The target was a (2Fe-2S) ferredoxin domain-containing protein from Sphingomonadaceae.

Target sequence: MRDEVESNWRGAVLVCGKCTRKLRGGFGKHGRTPLATAWRKLGNGKKGRKADFGVIETGCLKLCPKGRVVVVDTRQPDRWLLVEPGTPVEDVAARLGVPSQAKGSG

Starting binder sequence: SEHRNIAAAAVLLAGVINADSSAVKKVKLMSLKDRKKVVKYFREFHRDMMKQGGMDKDLERSLARLMNSMIREIMN

Computed backbone of the complex, before any changes:
């Protein structure tokens, strides 16, 4: 019996859903895109086990600063990131060392 | 605090993703009260992960089996 299935995930980032709802977007080209959605688009739209990293919108993470979105990297859970609206999502990904570009050139 | 318990649950979720249950040992050292809170957050995060979609059913089943095994060990 097979007990394993391959996945491209190397980890995941948790994005606070309550912070996301309060901002009603705040990211992307026109400032109307929720952070998790904009982040997934950075990976060329890949989802599930084909994505390089999981982007998970959670419930409230119990630290919802006004005007920012809490992000927790499952690989570095002791460092919670507070992301301001308008921050380019590729900068957020780079700060956490999360792949921001898939193999789009290859 | 709740932030510590949330962080511990995030580590357990990373363990599910990487098929690495080693974080269970650290969580088992916590009080029963804190372990119950960590498990609650861990289940919620796992459910949120499954909601993202795009995972095939074999992967979902494998991840759920691992999560349940880790929870059983934590609460034993």
């Amino acid at each position: 019996m097979r007990d394993e299935v391959e996945s491209n995930w190397r980890g995941a980032v948790l994005v606070c859903g309550k912070c996301t709802r309060k901002l009603r977007g705040g990211f992307g080209k026109h400032g109307r895109t929720p952070l998790a959605t904009a982040w997934r688009k950075l990976g060329n739209g890949k989802k599930g086990r084909k994505a390089d990293f999981g982007v998970i919108e959670t419930g409230c993470l119990k630290l919802c600063p006004k005007g920012r979105v809490v992000v927790v990297d499952t690989r570095q859970p002791d460092r919670w990131l507070l992301v301001e609206p308008g921050t380019p999502v590729e900068d957020v990904a780079a700060r956490l060392g999360v792949p921001s570009q898939a193999k789009g050139s290859g | 605090s709740e932030h510590r318990n949330i962080a511990a649950a995030a580590v357990l979720l990373a363990g599910v993703i990487n098929a690495d249950s080693s974080a269970v040992k650290k969580v088992k050292l916590m009080s029963l009260k804190d372990r119950k809170k960590v498990v609650k957050y861990f289940r919620e995060f796992h459910r949120d992960m499954m909601k993202q979609g795009g995972m095939d059913k074999d992967l979902e089943r494998s991840l759920a089996r691992l999560m349940n095994s880790m929870i059983r060990e934590i609460m034993n």

All structures and binding effects described here were computed, and none was measured.

## Trial 1: p.Leu13Lys

The replacement p.Leu13Lys, in binder helix 1, scored far below the starting design, which remained the baseline. The leucine had made glancing contact with target Leu14, Ile56 and Thr74, and with lysine the binder could not be placed reliably on the target. A charged group was probably costly in these largely nonpolar surroundings.

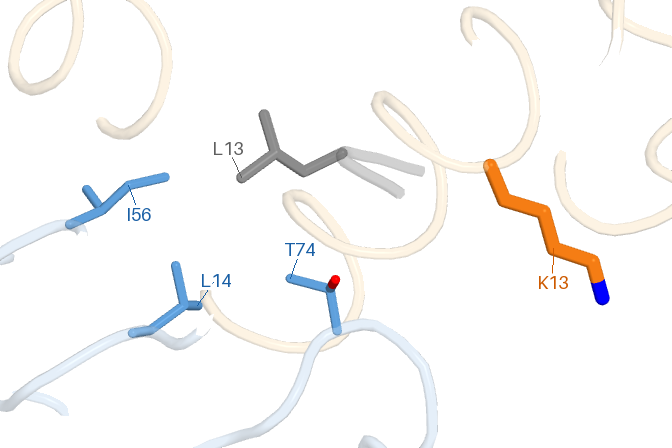
Binder p.Leu13Lys laid onto the earlier design's pose, with the old side chain in gray, the new one in orange, and target Leu14, Ile56 and Thr74 in blue. These views use one predicted model apiece and draw its polar contacts as dashes; only those that persist from model to model count as bonds in the text.

## Trial 2: p.Val11Met

Predicted binding was stronger with p.Val11Met in helix 1, and this variant became the baseline. Valine had rested against target Pro77, whereas methionine only brushed Pro77 and Thr74. A longer, unbranched side chain generally suits a helix better than valine does, which may have helped, but the contacts alone did not explain the gain.

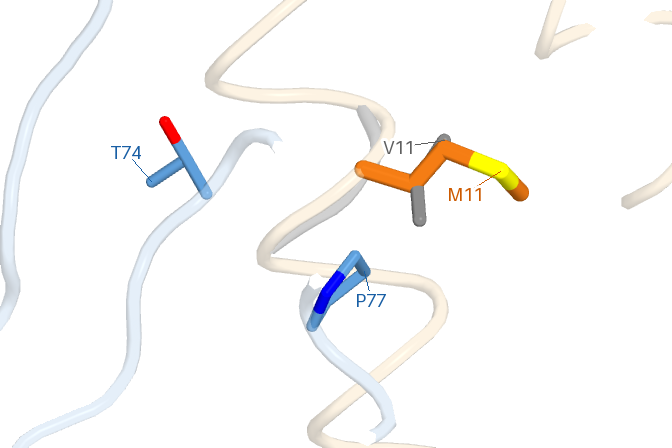
Binder p.Val11Met beside target Thr74 and Pro77.

## Trial 3: p.Asp58Gly

In helix 4, p.Asp58Gly scored about level with the baseline and was not kept. The aspartate had formed a salt bridge with target Arg2, while glycine made no lasting contact. That charge pair apparently contributed little, as is common when water competes for both partners.

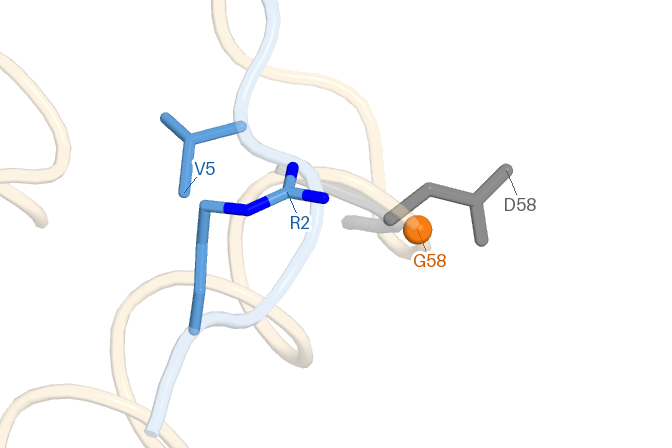
Binder p.Asp58Gly with target Arg2 and Val5.

## Trial 4: p.Tyr41Glu

The helix 3 replacement p.Tyr41Glu scored below the baseline and was dropped. Tyrosine had only grazed target Lys62, and glutamate formed a salt bridge with it. Elsewhere, binder Leu13 and Asp56 gained packing, but binder Ala7, Phe45 and Met49 lost their respective contacts with target Pro77, Leu14 and Trp9. The new charge pair seemingly could not make up for the disturbed nonpolar fit.

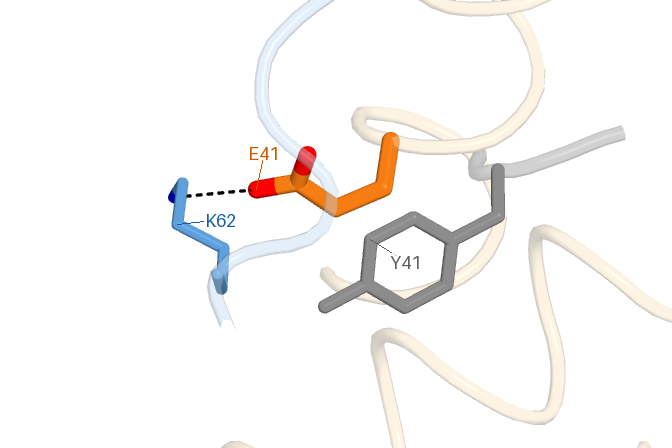
Binder p.Tyr41Glu next to target Lys62.

## Trial 5: p.Arg61Asp

Reversing a charge in helix 4 with p.Arg61Asp left predicted binding essentially unchanged, so the baseline kept its arginine. Neither side chain held a steady contact with the target, which suggested that charge at this position mattered little to the interface.

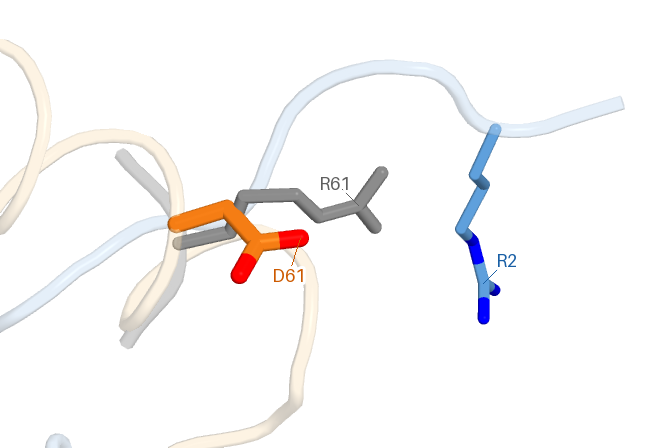
Binder p.Arg61Asp with target Arg2.

## Trial 6: p.Ala7Val

With p.Ala7Val in helix 1, predicted binding was far weaker, and alanine was retained. Its methyl group had sat against target Pro77, and the valine variant yielded no dependable bound arrangement. The helix probably approached this target loop too closely to accommodate a side chain that branches right beside the backbone.

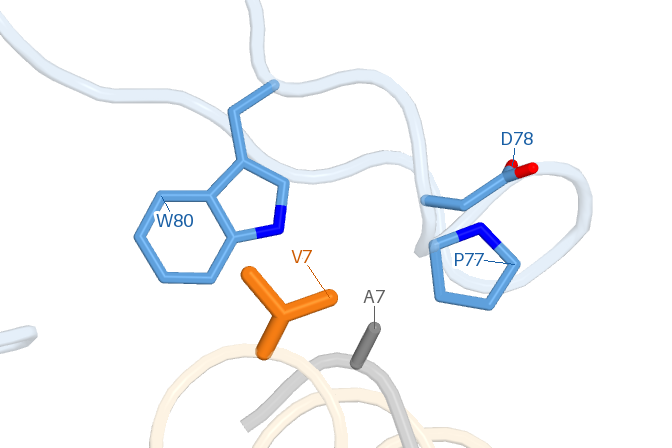
Binder p.Ala7Val near target Pro77, Asp78 and Trp80.

## Trial 7: p.Leu59Glu

The variant carrying p.Leu59Glu in helix 4 scored on a par with the baseline and was not adopted. Glutamate lay against target Val5 and Arg49, as leucine had. Binder Asp56 lost its salt bridge to target Arg49, while binder Asn18 gained a hydrogen bond to the backbone of target Arg10. These shifts may have offset each other, and the position did not appear to require a wholly nonpolar residue.

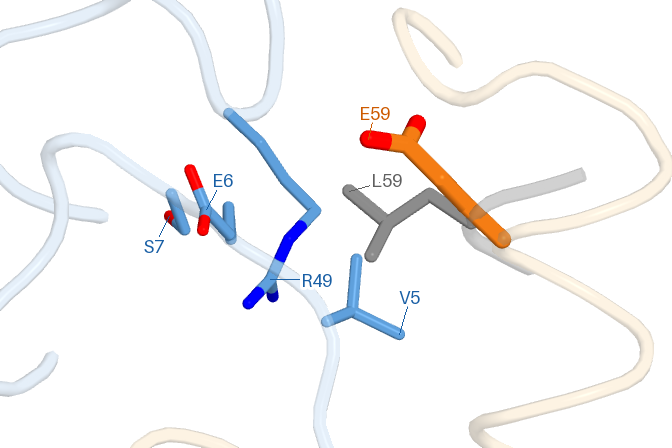
Binder p.Leu59Glu among target Val5, Glu6, Ser7 and Arg49.

## Trial 8: p.Ile17Phe

The replacement p.Ile17Phe in helix 1 scored far below the baseline and was discarded. Isoleucine had nestled against target Trp9, Gly11 and Ala12, but no credible complex emerged with phenylalanine. Glycine and alanine let a partner come close to the target backbone, and a rigid aromatic ring was probably too large for that space.

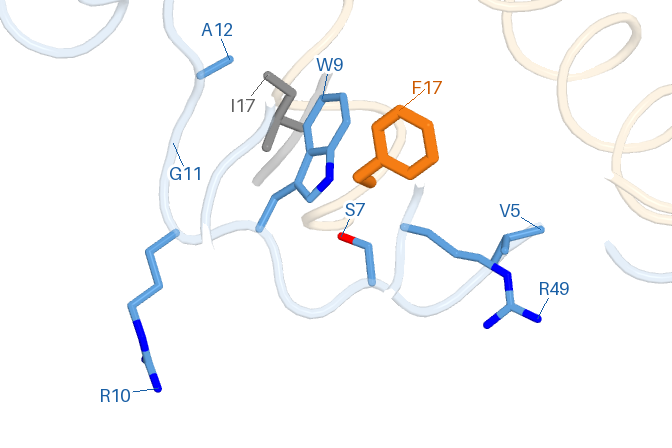
Binder p.Ile17Phe with target residues including Trp9, Arg10, Gly11 and Ala12.

## Trial 9: p.Asp56Trp

Predicted binding became much weaker with p.Asp56Trp, in the loop between binder helices 3 and 4, and the baseline stood. Aspartate had made a salt bridge to target Arg49, whereas the tryptophan variant's position on the target was uncertain. The same bridge had disappeared without penalty in trial 7, so the bulk of tryptophan or a change in loop shape may have mattered more than the lost pairing.

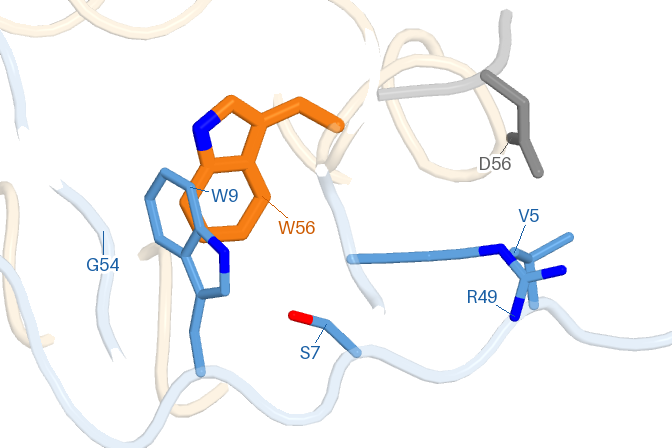
Binder p.Asp56Trp laid onto the earlier design's pose, with target residues including Val5, Trp9 and Arg49.

## Trial 10: p.Ala14Asn

In helix 1, p.Ala14Asn scored far above the baseline and was carried forward alongside Met11. Alanine had simply touched target Thr74. Asparagine kept that contact, added a hydrogen bond to the threonine and reached target Arg75.

Binder Gln52 also moved from target Arg40 and Ile56 to Trp9, and binder Asp56 came against target Val5. The amide plausibly suited this polar loop, but with contacts shifting elsewhere, the gain could not be assigned to its hydrogen bond alone.

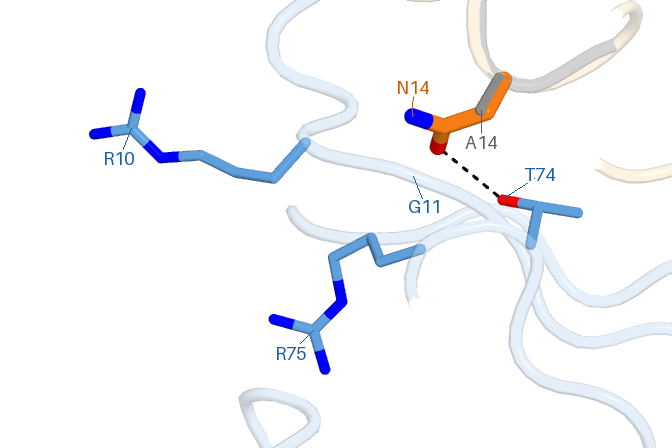
Binder p.Ala14Asn with target Arg10, Gly11, Thr74 and Arg75.

## Trial 11: p.Leu59Phe

Introducing p.Leu59Phe into helix 4 gave weaker predicted binding, so leucine stayed. In this baseline leucine leaned on target Arg49, and phenylalanine extended to Val5 and Ser7 as well. Binder Met55 gained contact with target Gly48, but binder Gly54 lost its backbone hydrogen bond to target Arg49, and binder Asp56 left target Val5. Since flexible glutamate had been tolerated here, the ring may have crowded the neighboring binder loop.

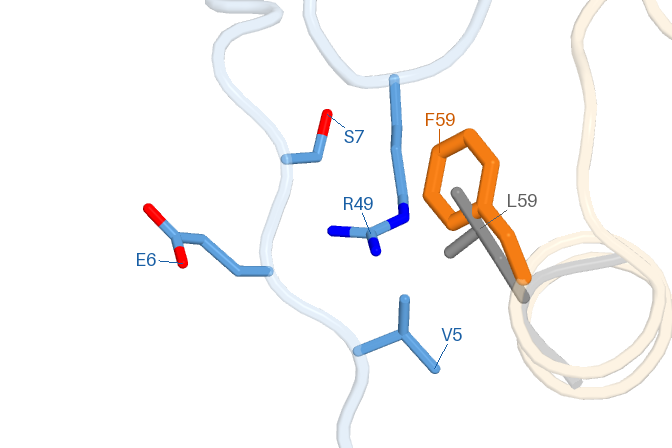
Binder p.Leu59Phe among target Val5, Glu6, Ser7 and Arg49.

## Trial 12: p.Glu2Asn

Near the start of helix 1, p.Glu2Asn made no appreciable difference to predicted binding and was not retained. Glutamate had skimmed target Lys62, and asparagine settled more closely against it. Either the closer fit balanced the lost charge attraction, or this end of the helix counted for little.

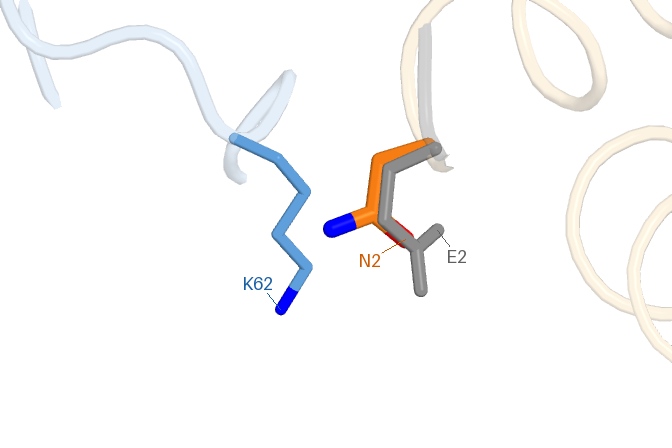
Binder p.Glu2Asn beside target Lys62.

## Trial 13: p.Asn14Ser

The helix 1 replacement p.Asn14Ser scored far below the baseline, which kept asparagine. Serine still touched target Thr74 but lacked the hydrogen bond to it and the contact with Arg75. The backbone bond from binder Gly54 to target Arg49 also vanished, as did the packing of binder Asp56 against target Val5. A short hydroxyl side chain appeared to be a poor substitute for the amide, so polarity alone was not enough.

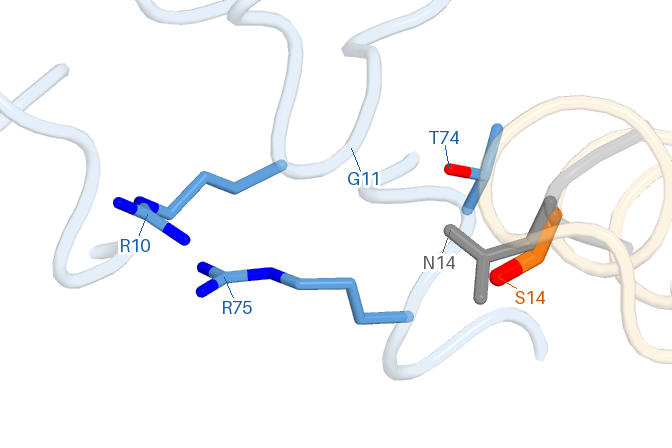
Binder p.Asn14Ser near target Arg10, Gly11, Thr74 and Arg75.

## Trial 14: p.Gln52Phe

Predicted binding held roughly steady with p.Gln52Phe in helix 3, and glutamine remained in the baseline. Glutamine had lain against target Trp9, while phenylalanine met target Ile56 and Glu57 instead. Binder Gly54 and Asp56 lost the same contacts as in trials 11 and 13, this time without a net cost. Those losses were therefore unlikely to be the whole explanation for either earlier decline.

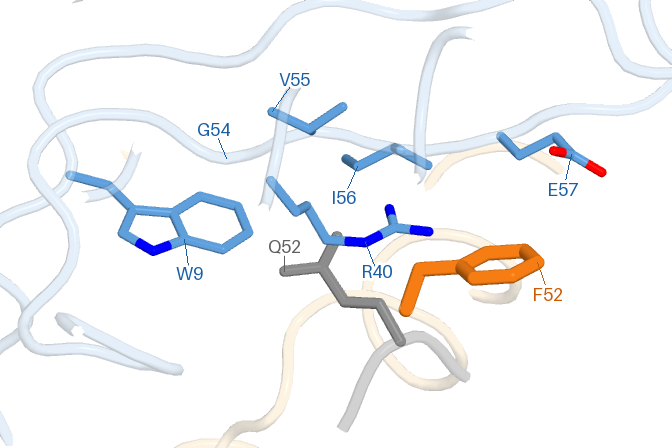
Binder p.Gln52Phe with target residues including Trp9, Arg40, Ile56 and Glu57.

## Trial 15: p.Met55Phe

The replacement p.Met55Phe, in the loop after helix 3, scored above the baseline and joined Met11 and Asn14 in the new one. Methionine had contacted target Trp9, and phenylalanine spanned Trp9, Gly48 and Arg49. Its flat ring probably suited a surface formed by an aromatic residue, a glycine and a long arginine side chain.

Other shifts may also have contributed. Binder Gln52 returned from target Trp9 to Arg40 and Ile56, and binder His3 reached target Asp78. Binder Gly54 gave up its bond to target Arg49, and binder Asp56 its contact with target Val5.

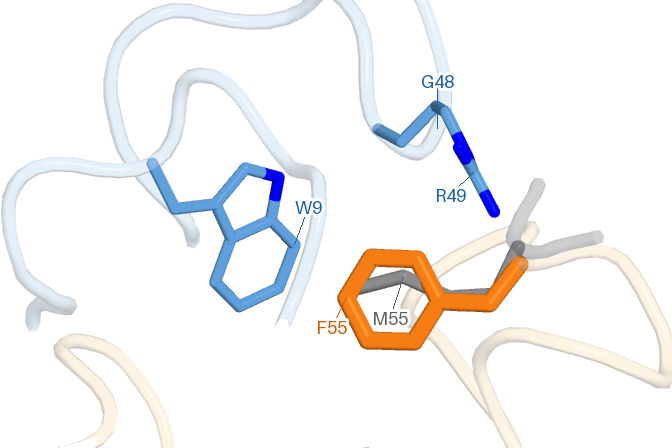
Binder p.Met55Phe beside target Trp9, Gly48 and Arg49.

## Trial 16: p.Leu63Met

With p.Leu63Met in helix 4, the design scored much like the baseline, and the replacement was set aside. Leucine had pressed against target Val5, whereas methionine just reached Ser7. Binder Ile17 picked up target Ala12 as binder Met11 lost target Pro77, an exchange of nonpolar contacts that seemed to even out.

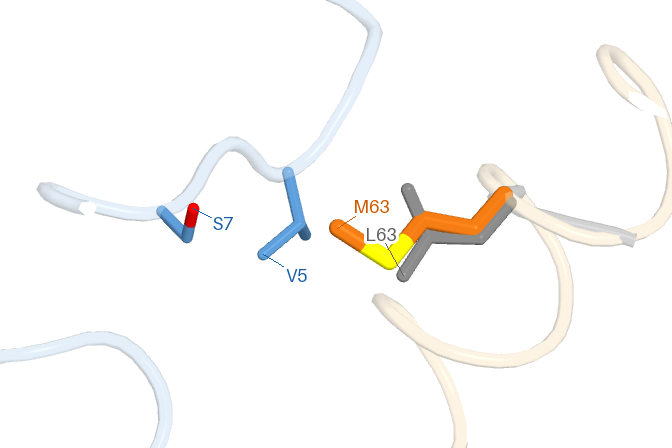
Binder p.Leu63Met with target Val5 and Ser7.

## Trial 17: p.Asn14Gly

The helix 1 replacement p.Asn14Gly left predicted binding about the same and was not carried forward. Glycine only grazed target Thr74, giving up asparagine's hydrogen bond there and its contact with Arg75. Hydrogen bonds from binder His3 to target Trp80 and from binder Asn18 to the backbone of target Arg10 also disappeared, while binder Ile17 gained target Ala12.

The contacts did not explain why glycine was tolerated when alanine and serine had scored far below asparagine. The baseline now contained Phe55, which might have lessened its dependence on this position, but no trial isolated that possibility.

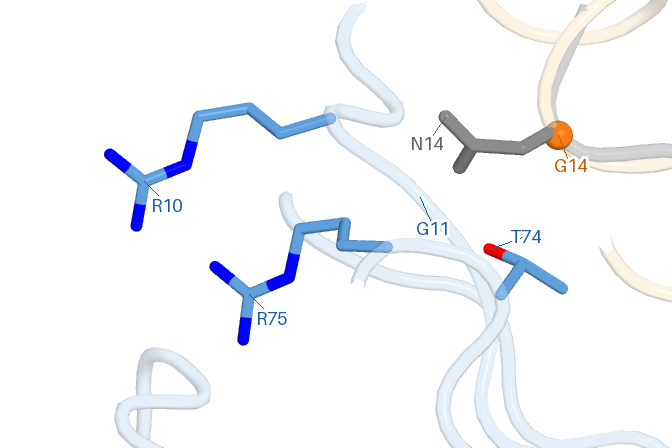
Binder p.Asn14Gly among target Arg10, Gly11, Thr74 and Arg75.

## Trial 18: p.Val16Phe

Far weaker predicted binding followed p.Val16Phe in helix 1, and valine was kept. Neither residue had a persistent target contact. Even so, binder His3 and Met11 parted from target Asp78 and Pro77, respectively, and binder Gln52 switched its hydrogen bond from target Arg40 to the backbone of target Val55. The ring may have disrupted the binder's own packing and so displaced its binding face.

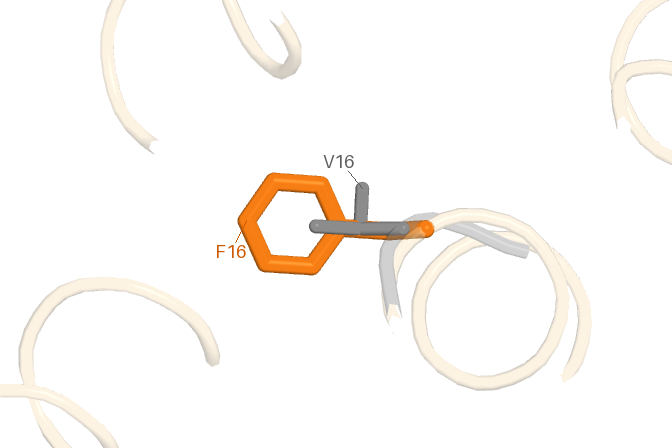
Binder p.Val16Phe, with no target residue near enough to be drawn.

## Trial 19: p.Arg65Phe

In helix 4, p.Arg65Phe scored about even with the baseline, which was left as it was. Neither arginine nor phenylalanine engaged the target consistently, the likely reason so large a chemical change had so little effect. Elsewhere, binder Ile17 gained contact with target Ala12, and binder His3 lost target Asp78.

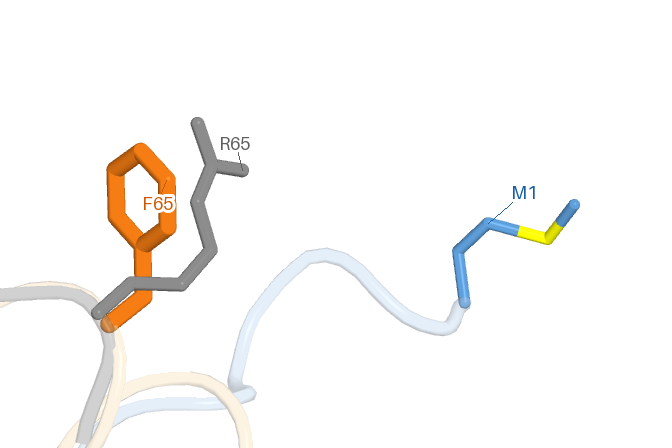
Binder p.Arg65Phe with target Met1.

## The final design and what the predictions favored

The best design overall was the variant from trial 15, which combined p.Val11Met, p.Ala14Asn and p.Met55Phe. It scored far above the starting design, and its interface was predicted with confidence.

Final binder sequence: SEHRNIAAAAMLLNGVINADSSAVKKVKLMSLKDRKKVVKYFREFHRDMMKQGGFDKDLERSLARLMNSMIREIMN

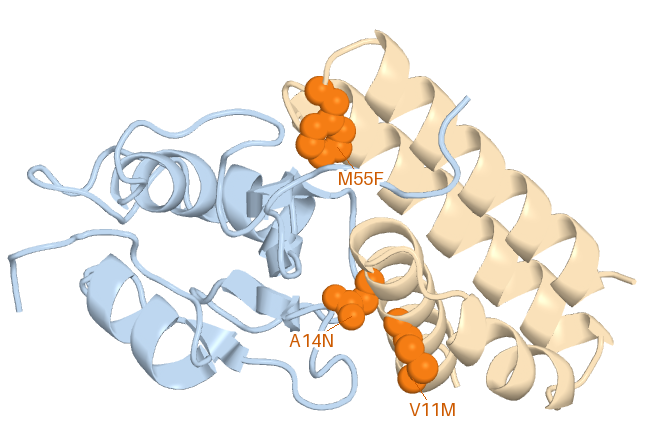
The whole final complex, with the target in pale blue, the binder in pale orange and the side chains that differ from the start as orange spheres.

Along binder helix 1, the predictions favored closely matched side chains: a small alanine at position 7 and methionine at 11 by target Pro77, nonpolar leucine at 13, and isoleucine at 17 against target Trp9 and Gly11. Asparagine was preferred to alanine or serine at binder position 14, facing target Thr74 and Arg75, although glycine matched it once Phe55 was present. In the binder loop, the favored pair was an aromatic residue at 55, across target Trp9, Gly48 and Arg49, and aspartate at 56.

Binder His3 and Ile6 met target Trp80, while binder Phase45's neighbor Met49 covered target Trp9 and Ile56, and Phe45 itself lay on target Leu14, Thr58 and Leu61. These positions were never varied, so their importance rested on the modelled contacts alone. Binder positions 2, 52, 58, 61, 63 and 65 each tolerated the replacement tried.

The predictions disfavored branching at binder position 7, lysine at 13, glutamate at 41, and aromatic bulk at 16, 17, 56 or 59. Neither an added salt bridge nor a wider contact surface ensured stronger predicted binding, and the favored designs preserved the close, largely nonpolar fit of helices 1 and 3.